Antibody Fv designs against a Sphingomonas YdhG-like domain-containing protein

The target is a YdhG-like domain-containing protein from Sphingomonas: MCGGTLSGDIAARLADARRLVRAAWPGAVERSLKRSEGQTFLYAASATGAAVLRLVVDPPNLILHFAEGVRLSDPLCLLQGEGRRGRYICLGSPRIRDDGDVSALIHAAVAGMEPGG

The starting Fv, numbered sequentially along each of its heavy (HC) and light (LC) chains, is: VH: QVQLVQSGAEVKKPGSSVKVSCKASGGIAFSLAISWVRQAPGQGLEWMGWIFRMFDKSNYAQKFQGRVIITADESSNTAYMELNSLKSEDTAVYYCAKLNYAFYEDGSGVQFGGMYIWGQGTMVTVSS VL: DIVLTQTPLSLPVSLGDQASISCRSSQSLVDSDGDTYLHWYLQKPGQSPKLLIYKASNRASGVPDRFSGSGSGTDFTLKISRVEAEDLGVYFCSQTLNTSSITFGAGTKLELK

Folding the sequences together gives this model.
Amino acid sequence: MCGGTLSGDIAARLADARRLVRAAWPGAVERSLKRSEGQTFLYAASATGAAVLRLVVDPPNLILHFAEGVRLSDPLCLLQGEGRRGRYICLGSPRIRDDGDVSALIHAAVAGMEPGG
Amino acid sequence: QVQLVQSGAEVKKPGSSVKVSCKASGGIAFSLAISWVRQAPGQGLEWMGWIFRMFDKSNYAQKFQGRVIITADESSNTAYMELNSLKSEDTAVYYCAKLNYAFYEDGSGVQFGGMYIWGQGTMVTVSS
Amino acid sequence: DIVLTQTPLSLPVSLGDQASISCRSSQSLVDSDGDTYLHWYLQKPGQSPKLLIYKASNRASGVPDRFSGSGSGTDFTLKISRVEAEDLGVYFCSQTLNTSSITFGAGTKLELK
């Protein structure tokens, strides 16, 4: 369980998260991958473009992963991870105050798409 | 349920390389921690390394550092283990396995549980 | 590296016997979260290993309750309350406390007398 007690049904939280990403990035192309034991939604500028961010469904966890997270402005220090490029946050973590915190990271990721972002 | 299906047996000469594939089904390789373990004939289990693409991380056992390359390809949902400069001592069955993980509650990283799902194994024979 | 020492290396039994297998670690396997990162596997002849017990005492899904794990710190025990034919094979302990250097014990072969 990521960073504390998660509330609500994972499917409902996923639906909310997908709406949040679409609101923060209206031009995103969403591609979904679903298996019997996992689901990921990839978000890119085009149908063939590299994923800028992903929603990863790995119950009980719902993770928002930023492919170039190391480059993102993160004044609240919400991003986690030690990878060379990627960073993530656990949706539902008590470190996240509200949806605005998540939207701000998404906006930063979109603004940082260079080149081809 | 996640299943891991490995490539077939290989016979190799000393000094060559082998690349074993491990195709995941029922899961998404990007979000799986995939570990590689080998077993020489009549011997025990020896951990080689793991990859976890979601966190951009991999680790190799010191014994194999510099000789092993573990990768995962998202589009094919397949992990690979490549072992270079083969010696007769590398003759073994090579397994991939799903390594269970959980986050630390303070957000400092991930912890690993057991290797929950195993591939069927790939026999690699190195002989001159 | 964390060294795991299993005893005995061979354990002859009759069906119906209780069996007990020991694993001793060169250092404590208790992490900062209070959990113990010692796991047990069974490998039947010609098969891949199968997880039996994770984090010292938790049975993996589908593992019969005749298997139990105990111990904390450095000394661990796997017990089988009544050995069945399907339990024969080699038992390995393993630690994941050090995620950069996962290790296994040498194995204990459970075999018929």

All structures and binding outcomes here come from computation, not measurement.

Once HC S31Y and F103L are made in step 1, the predicted interaction is undermined. HC S31 in CDR-H1 only grazes target V56, while HC F103 in CDR-H3 packs against target C2, N61, I63, Y88 and C90. The variant cannot be placed with confidence. Leucine may cover that largely hydrophobic patch less well, but either substitution could be responsible.

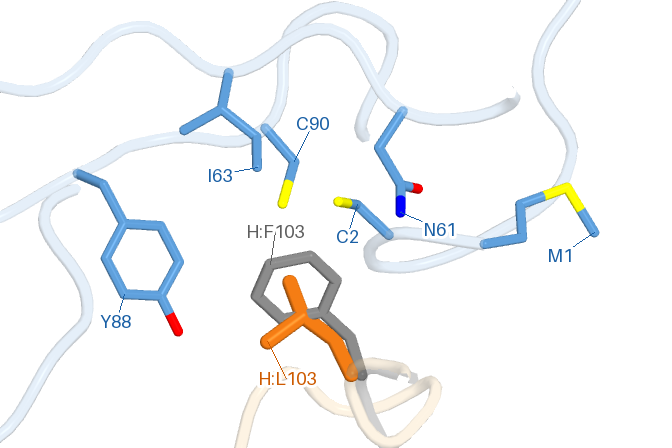
HC F103L near target N61, I63, Y88 and C90, overlaid on the earlier pose, with the old side chain gray, the new one orange and target residues blue. Here and below, any dashes link polar atoms that lie close in one sampled model; some don't hold up in repeat predictions, and the text doesn't count them.

In step 2, the HC S31D variant seems, by prediction, to bind less strongly than the starting design. A small neutral side chain beside target V56 becomes a charged one, and no reliable pose emerges. Serine appears preferable despite making so little contact.

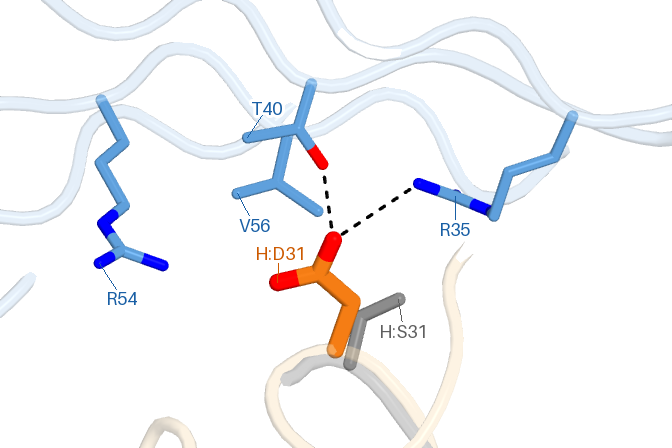
HC S31D with target R35, T40, R54 and V56.

Here's my read on step 3, HC Y101F with Y104F: probably a loss in predicted affinity. Both CDR-H3 rings lose their hydroxyls, and the pose becomes uncertain. HC Y101 packs against and hydrogen-bonds to target D58, whereas HC Y104 has no steady contact, so the missing bond to D58 is the likelier cause.

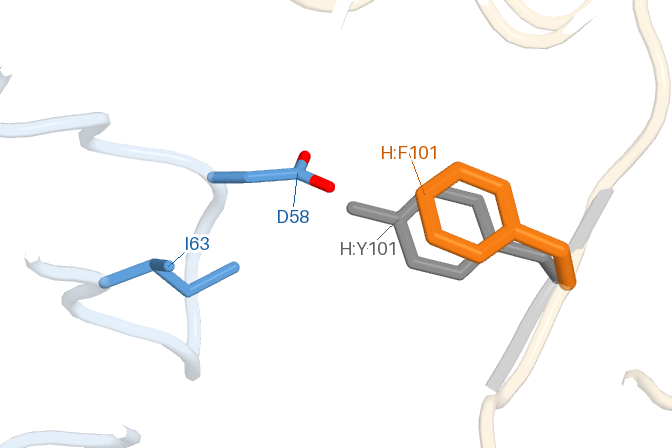
HC Y101F, overlaid on the earlier pose, with target D58 and I63.

Were the binder to take on HC S31E and Y104W in step 4, the expected result would be a loss of binding. Both enlarge residues that make little or no contact, and the first again puts an acid near target V56. With no dependable pose, their effects cannot be separated.

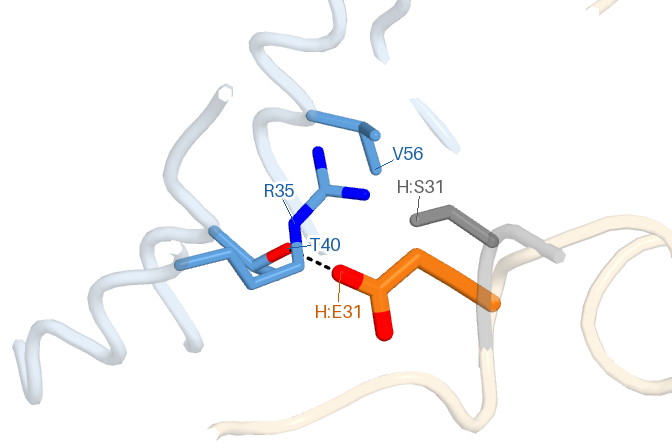
HC S31E with target R35, T40 and V56.

Once HC D56E and A102Y are made in step 5, the modelled interaction is strengthened, and this variant becomes the current lead. HC D56 in CDR-H2 rests against target G83. Glutamate keeps that contact and, presumably through its longer reach, hydrogen-bonds to the backbone of target R84 and G86. HC 102 in CDR-H3 makes no steady contact before or after. Elsewhere, HC K98 gains a salt bridge to target D58 while HC K57 loses one to target E82. The glutamate offers the clearer explanation, though it is not tested alone.

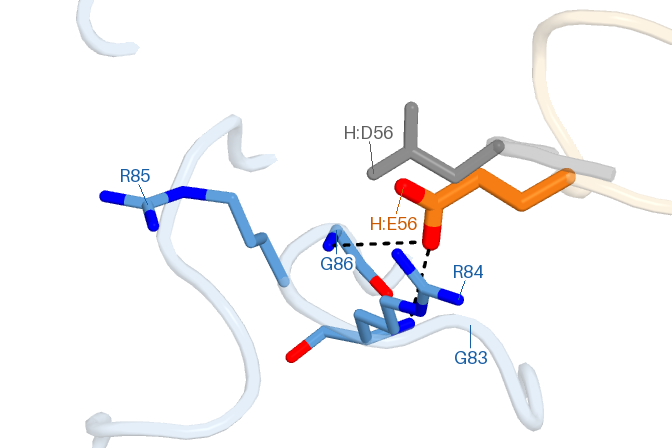
HC D56E with target G83, R84, R85 and G86.

It seems that the HC D106Y variant of step 6 has lower predicted affinity than the current lead. The CDR-H3 aspartate barely reaches target R95, and tyrosine only brushes R95 and P94. The ring thus adds little, while the HC K98 salt bridge and the packing of HC Y101 against target I63 disappear.

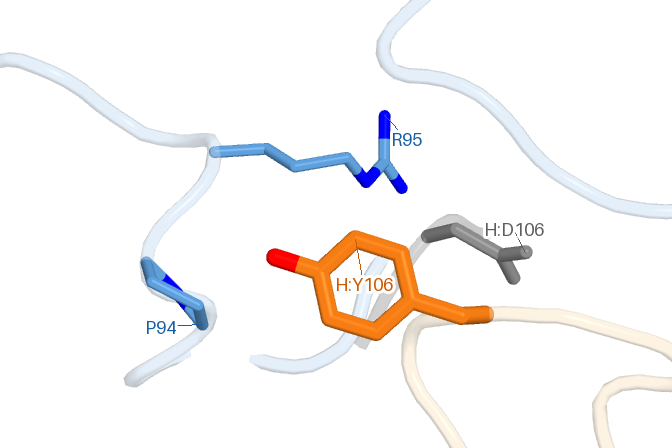
HC D106Y with target P94 and R95.

My read on step 7, HC Y101Q with G109M, is a large loss in predicted affinity. In the current lead, HC Y101 hydrogen-bonds to target D58 and packs against D58, N61 and I63, while HC G109 in CDR-H3 just skims target Q80. No credible pose remains. Glutamine cannot reproduce the ring's flat packing surface, although replacing a flexible glycine may also contribute.

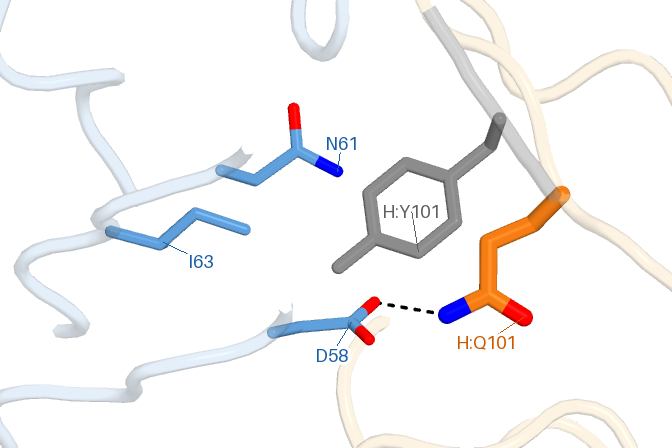
HC Y101Q with target D58, N61 and I63.

Were the binder to take on HC F103N in step 8, the predicted result would be a severe loss of binding. The phenyl ring lies against target C2, N61, I63, Q80, Y88 and C90, and with asparagine the complex is no longer confidently modelled. This single substitution suggests that a small polar amide cannot replace the ring's hydrophobic packing.

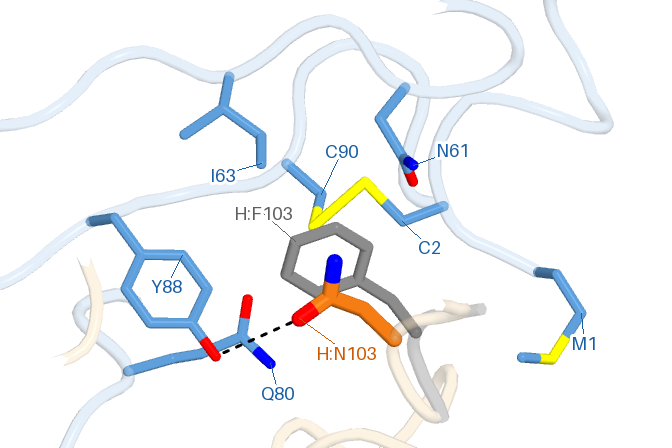
HC F103N with target C2, N61, I63, Q80, Y88 and C90.

Once HC F30Y and F55W are made in step 9, the predicted interaction is badly undermined. HC F30 in CDR-H1 packs against target R54 and H65, and HC F55 in CDR-H2 against target Y88. The variant has no trustworthy pose. Both replacements stay aromatic but add bulk and a polar group, which at least one site may not accommodate.

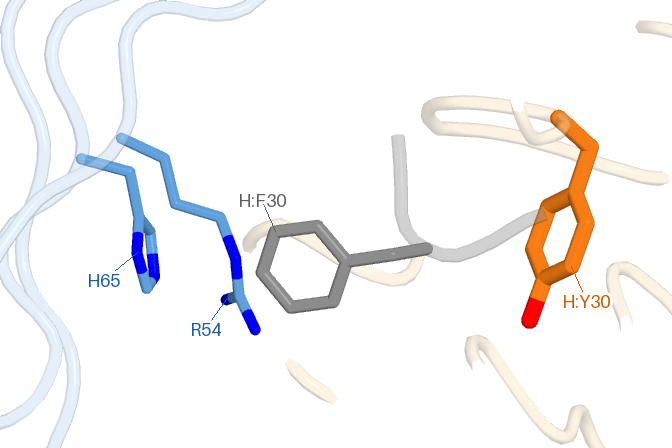
HC F30Y, overlaid on the earlier pose, with target R54 and H65.

In step 10, the HC G107Q variant appears to have weaker modelled binding than the current lead. This CDR-H3 glycine lightly touches target Q80 and R95, and glutamine only grazes Q80. The amide finds no steady partner, and the HC K98 salt bridge and HC Y101 packing against target I63 are again lost, perhaps because the loop is disturbed.

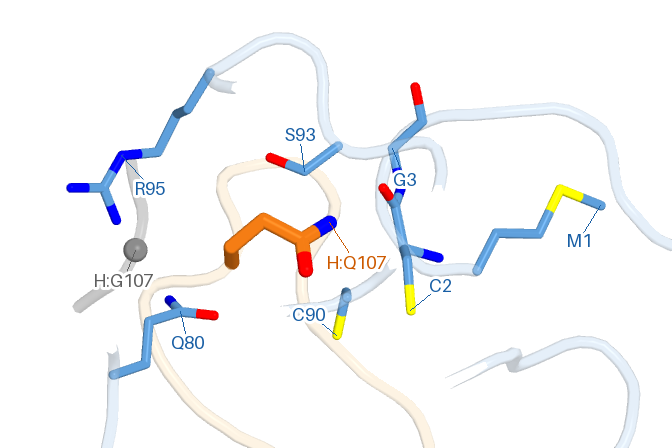
HC G107Q with target Q80, C90, S93 and R95.

Here's my read on step 11, HC S31L with F103I: probably a drop in computed affinity. HC S31 now packs against target V56, and HC F103 covers the patch around target I63 and C90. Both replacements are hydrophobic, yet the pose is unresolved. As in step 1, shape may matter, but the two positions are confounded.

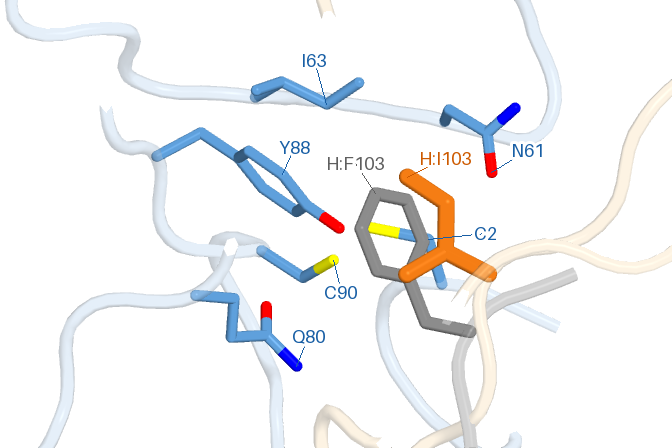
HC F103I with target C2, N61, I63, Q80, Y88 and C90.

Were the binder to take on HC L32I in step 12, the expected result would be improved binding, so it is carried forward. Leucine and isoleucine at this CDR-H1 position both barely touch target D58. The contacts do not explain the gain, though branching nearer the backbone might steady the loop.

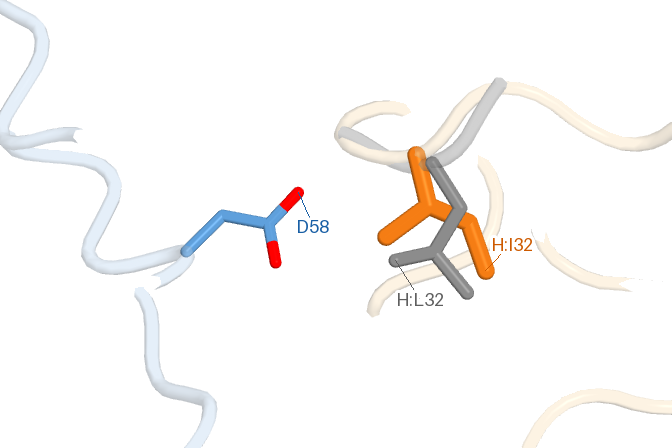
HC L32I with target D58.

Once HC F103K and G109P are made in step 13, the computed interaction is sharply weakened. Lysine puts a charge where the ring packs against target I63, Y88 and C90, and proline constrains the backbone near target Q80. No convincing pose is found. The lysine result fits step 8, but proline could be harmful too.

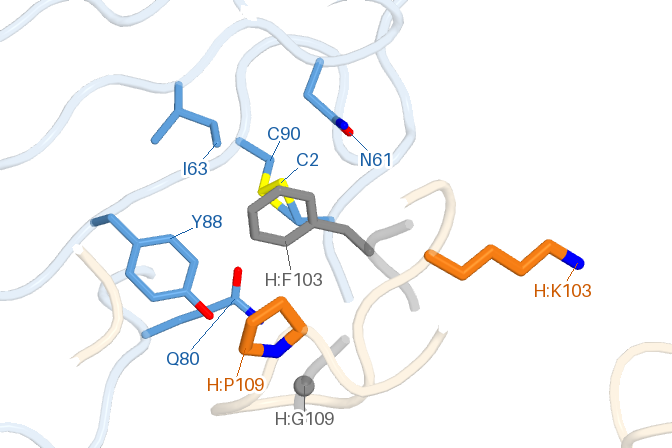
HC F103K and G109P with target N61, I63, Q80, Y88 and C90.

It seems that the HC I28F variant of step 14 has higher predicted affinity, and it becomes the current lead. In CDR-H1, isoleucine by now only grazes target T40, and phenylalanine only grazes target R35. The pose shifts, however. HC F30 gains packing against target V56, and the backbones of HC D106 and G107 hydrogen-bond to target Q80 and Y88, respectively. Some contacts go, including the HC K98 salt bridge to target D58, which is evidently dispensable. The benefit probably comes from this reseating.

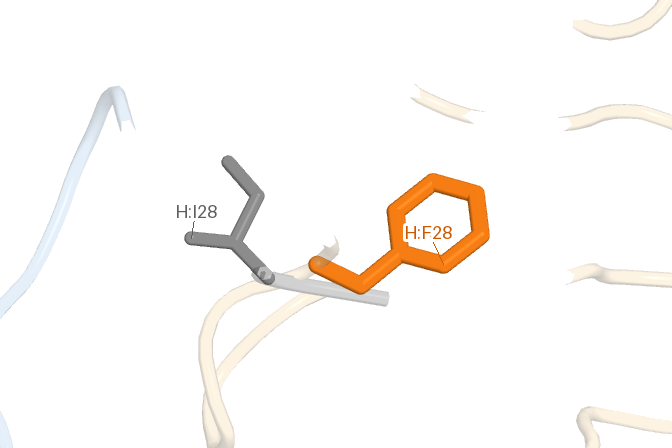
HC I28F, with the old binder overlaid on the new pose and no target residue close enough to draw.

My read on step 15, HC E105Y with G107I, is a probable gain in predicted affinity, and both are kept. HC E105 in CDR-H3 scarcely touches target M1 and C2. Tyrosine packs against target C90, G92, S93 and P94 and hydrogen-bonds to the G92 backbone, while its own backbone bonds to target N61 and Q80. HC I107 retains the glycine's backbone bond to target Y88. The pose shifts again, bringing HC A29 and I32 against target E37 and taking HC F103 off target C2 and Y88. A ring with a polar tip plausibly suits this surface, but neither substitution is isolated.

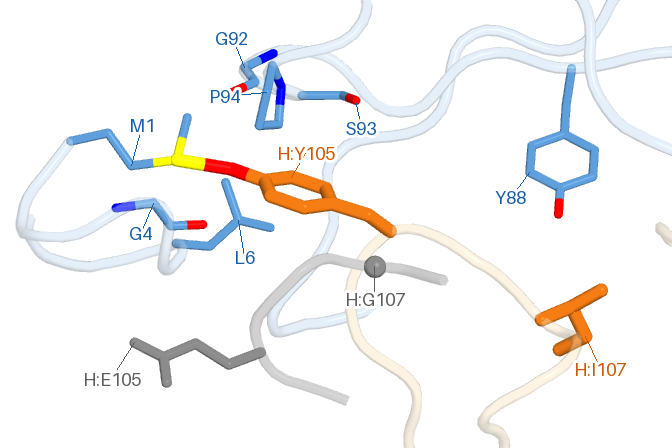
HC E105Y and G107I with target Y88, G92, S93 and P94, the old binder overlaid on the new pose.

Were the binder to take on HC S31D and I107G in step 16, a large loss of binding would be expected. HC S31 lightly touches target E37, V56 and D58, and the HC I107 backbone bonds to target Y88. The variant's placement is uncertain. Aspartate may be repelled by the nearby acids and glycine may loosen CDR-H3. Since S31D is unfavorable alone in step 2, this does not establish the isoleucine's value.

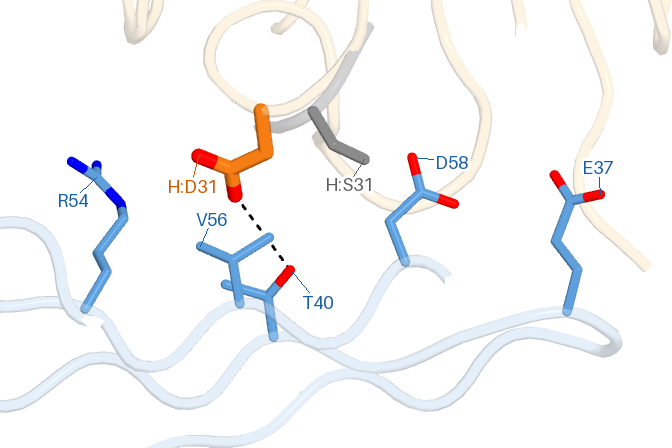
HC S31D with target E37, T40, R54, V56 and D58.

Once HC S31D and F55L are made in step 17, the predicted interaction is weakened. In a shifted pose, the aspartate forms a salt bridge with target R35, hydrogen-bonds to T40 and packs against T40 and V56. Leucine still packs against target Y88, as phenylalanine does. But HC G26 and A29 lose their backbone bonds to target R35 and E37, respectively. These losses, or the smaller side chain at HC 55, may outweigh the new salt bridge.

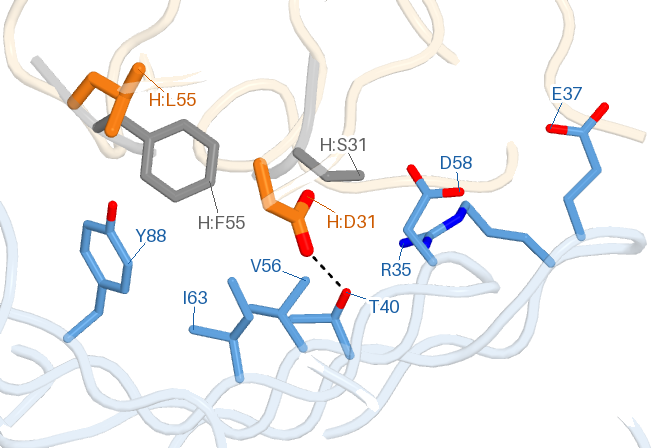
HC S31D and F55L with target R35, E37, T40, V56 and Y88.

The best design is the step 15 variant, carrying HC I28F, L32I, D56E, A102Y, E105Y and G107I with the LC unchanged. It has a confidently modelled interface and is predicted to bind far better than the start.

Its sequence is: VH: QVQLVQSGAEVKKPGSSVKVSCKASGGFAFSIAISWVRQAPGQGLEWMGWIFRMFEKSNYAQKFQGRVIITADESSNTAYMELNSLKSEDTAVYYCAKLNYYFYYDISGVQFGGMYIWGQGTMVTVSS VL: DIVLTQTPLSLPVSLGDQASISCRSSQSLVDSDGDTYLHWYLQKPGQSPKLLIYKASNRASGVPDRFSGSGSGTDFTLKISRVEAEDLGVYFCSQTLNTSSITFGAGTKLELK

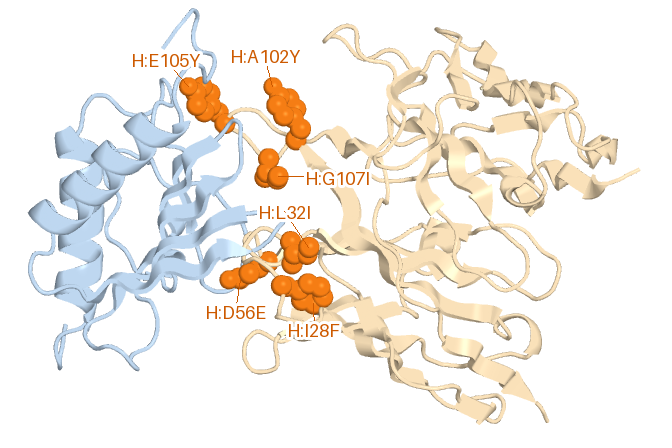
The final complex, with the target pale blue, the binder pale orange and side chains that differ from the start as orange spheres.

For this target, the predictions favor an HC interface rich in aromatic residues. In CDR-H3, they favor Y101 hydrogen-bonding to target D58, F103 covering target N61, I63 and C90, and Y105 lying along target G92 to P94. HC Y102 and Y104 end up against target P60, and the HC I107 backbone bonds to target Y88. In the other loops, they favor hydrophobic side chains along the target's strands: HC F30 against R54, V56 and H65, HC M54 against V56, I63 and H65, and HC F55 against Y88. Glutamate at HC 56 reaches the backbone of target R84 to G86, and HC E74 and K98 form salt bridges with target R85 and E37, respectively. HC F28 and I32 are favored despite modest direct contact.

The predictions argue against a polar residue at HC 103, an acid at HC 31, tyrosine at HC 106 and glutamine at HC 107. On weaker evidence from paired substitutions, they also discourage any other replacement tried at HC 31 or 103, replacing HC Y101 or G109, and enlarging the rings at HC 30 and 55.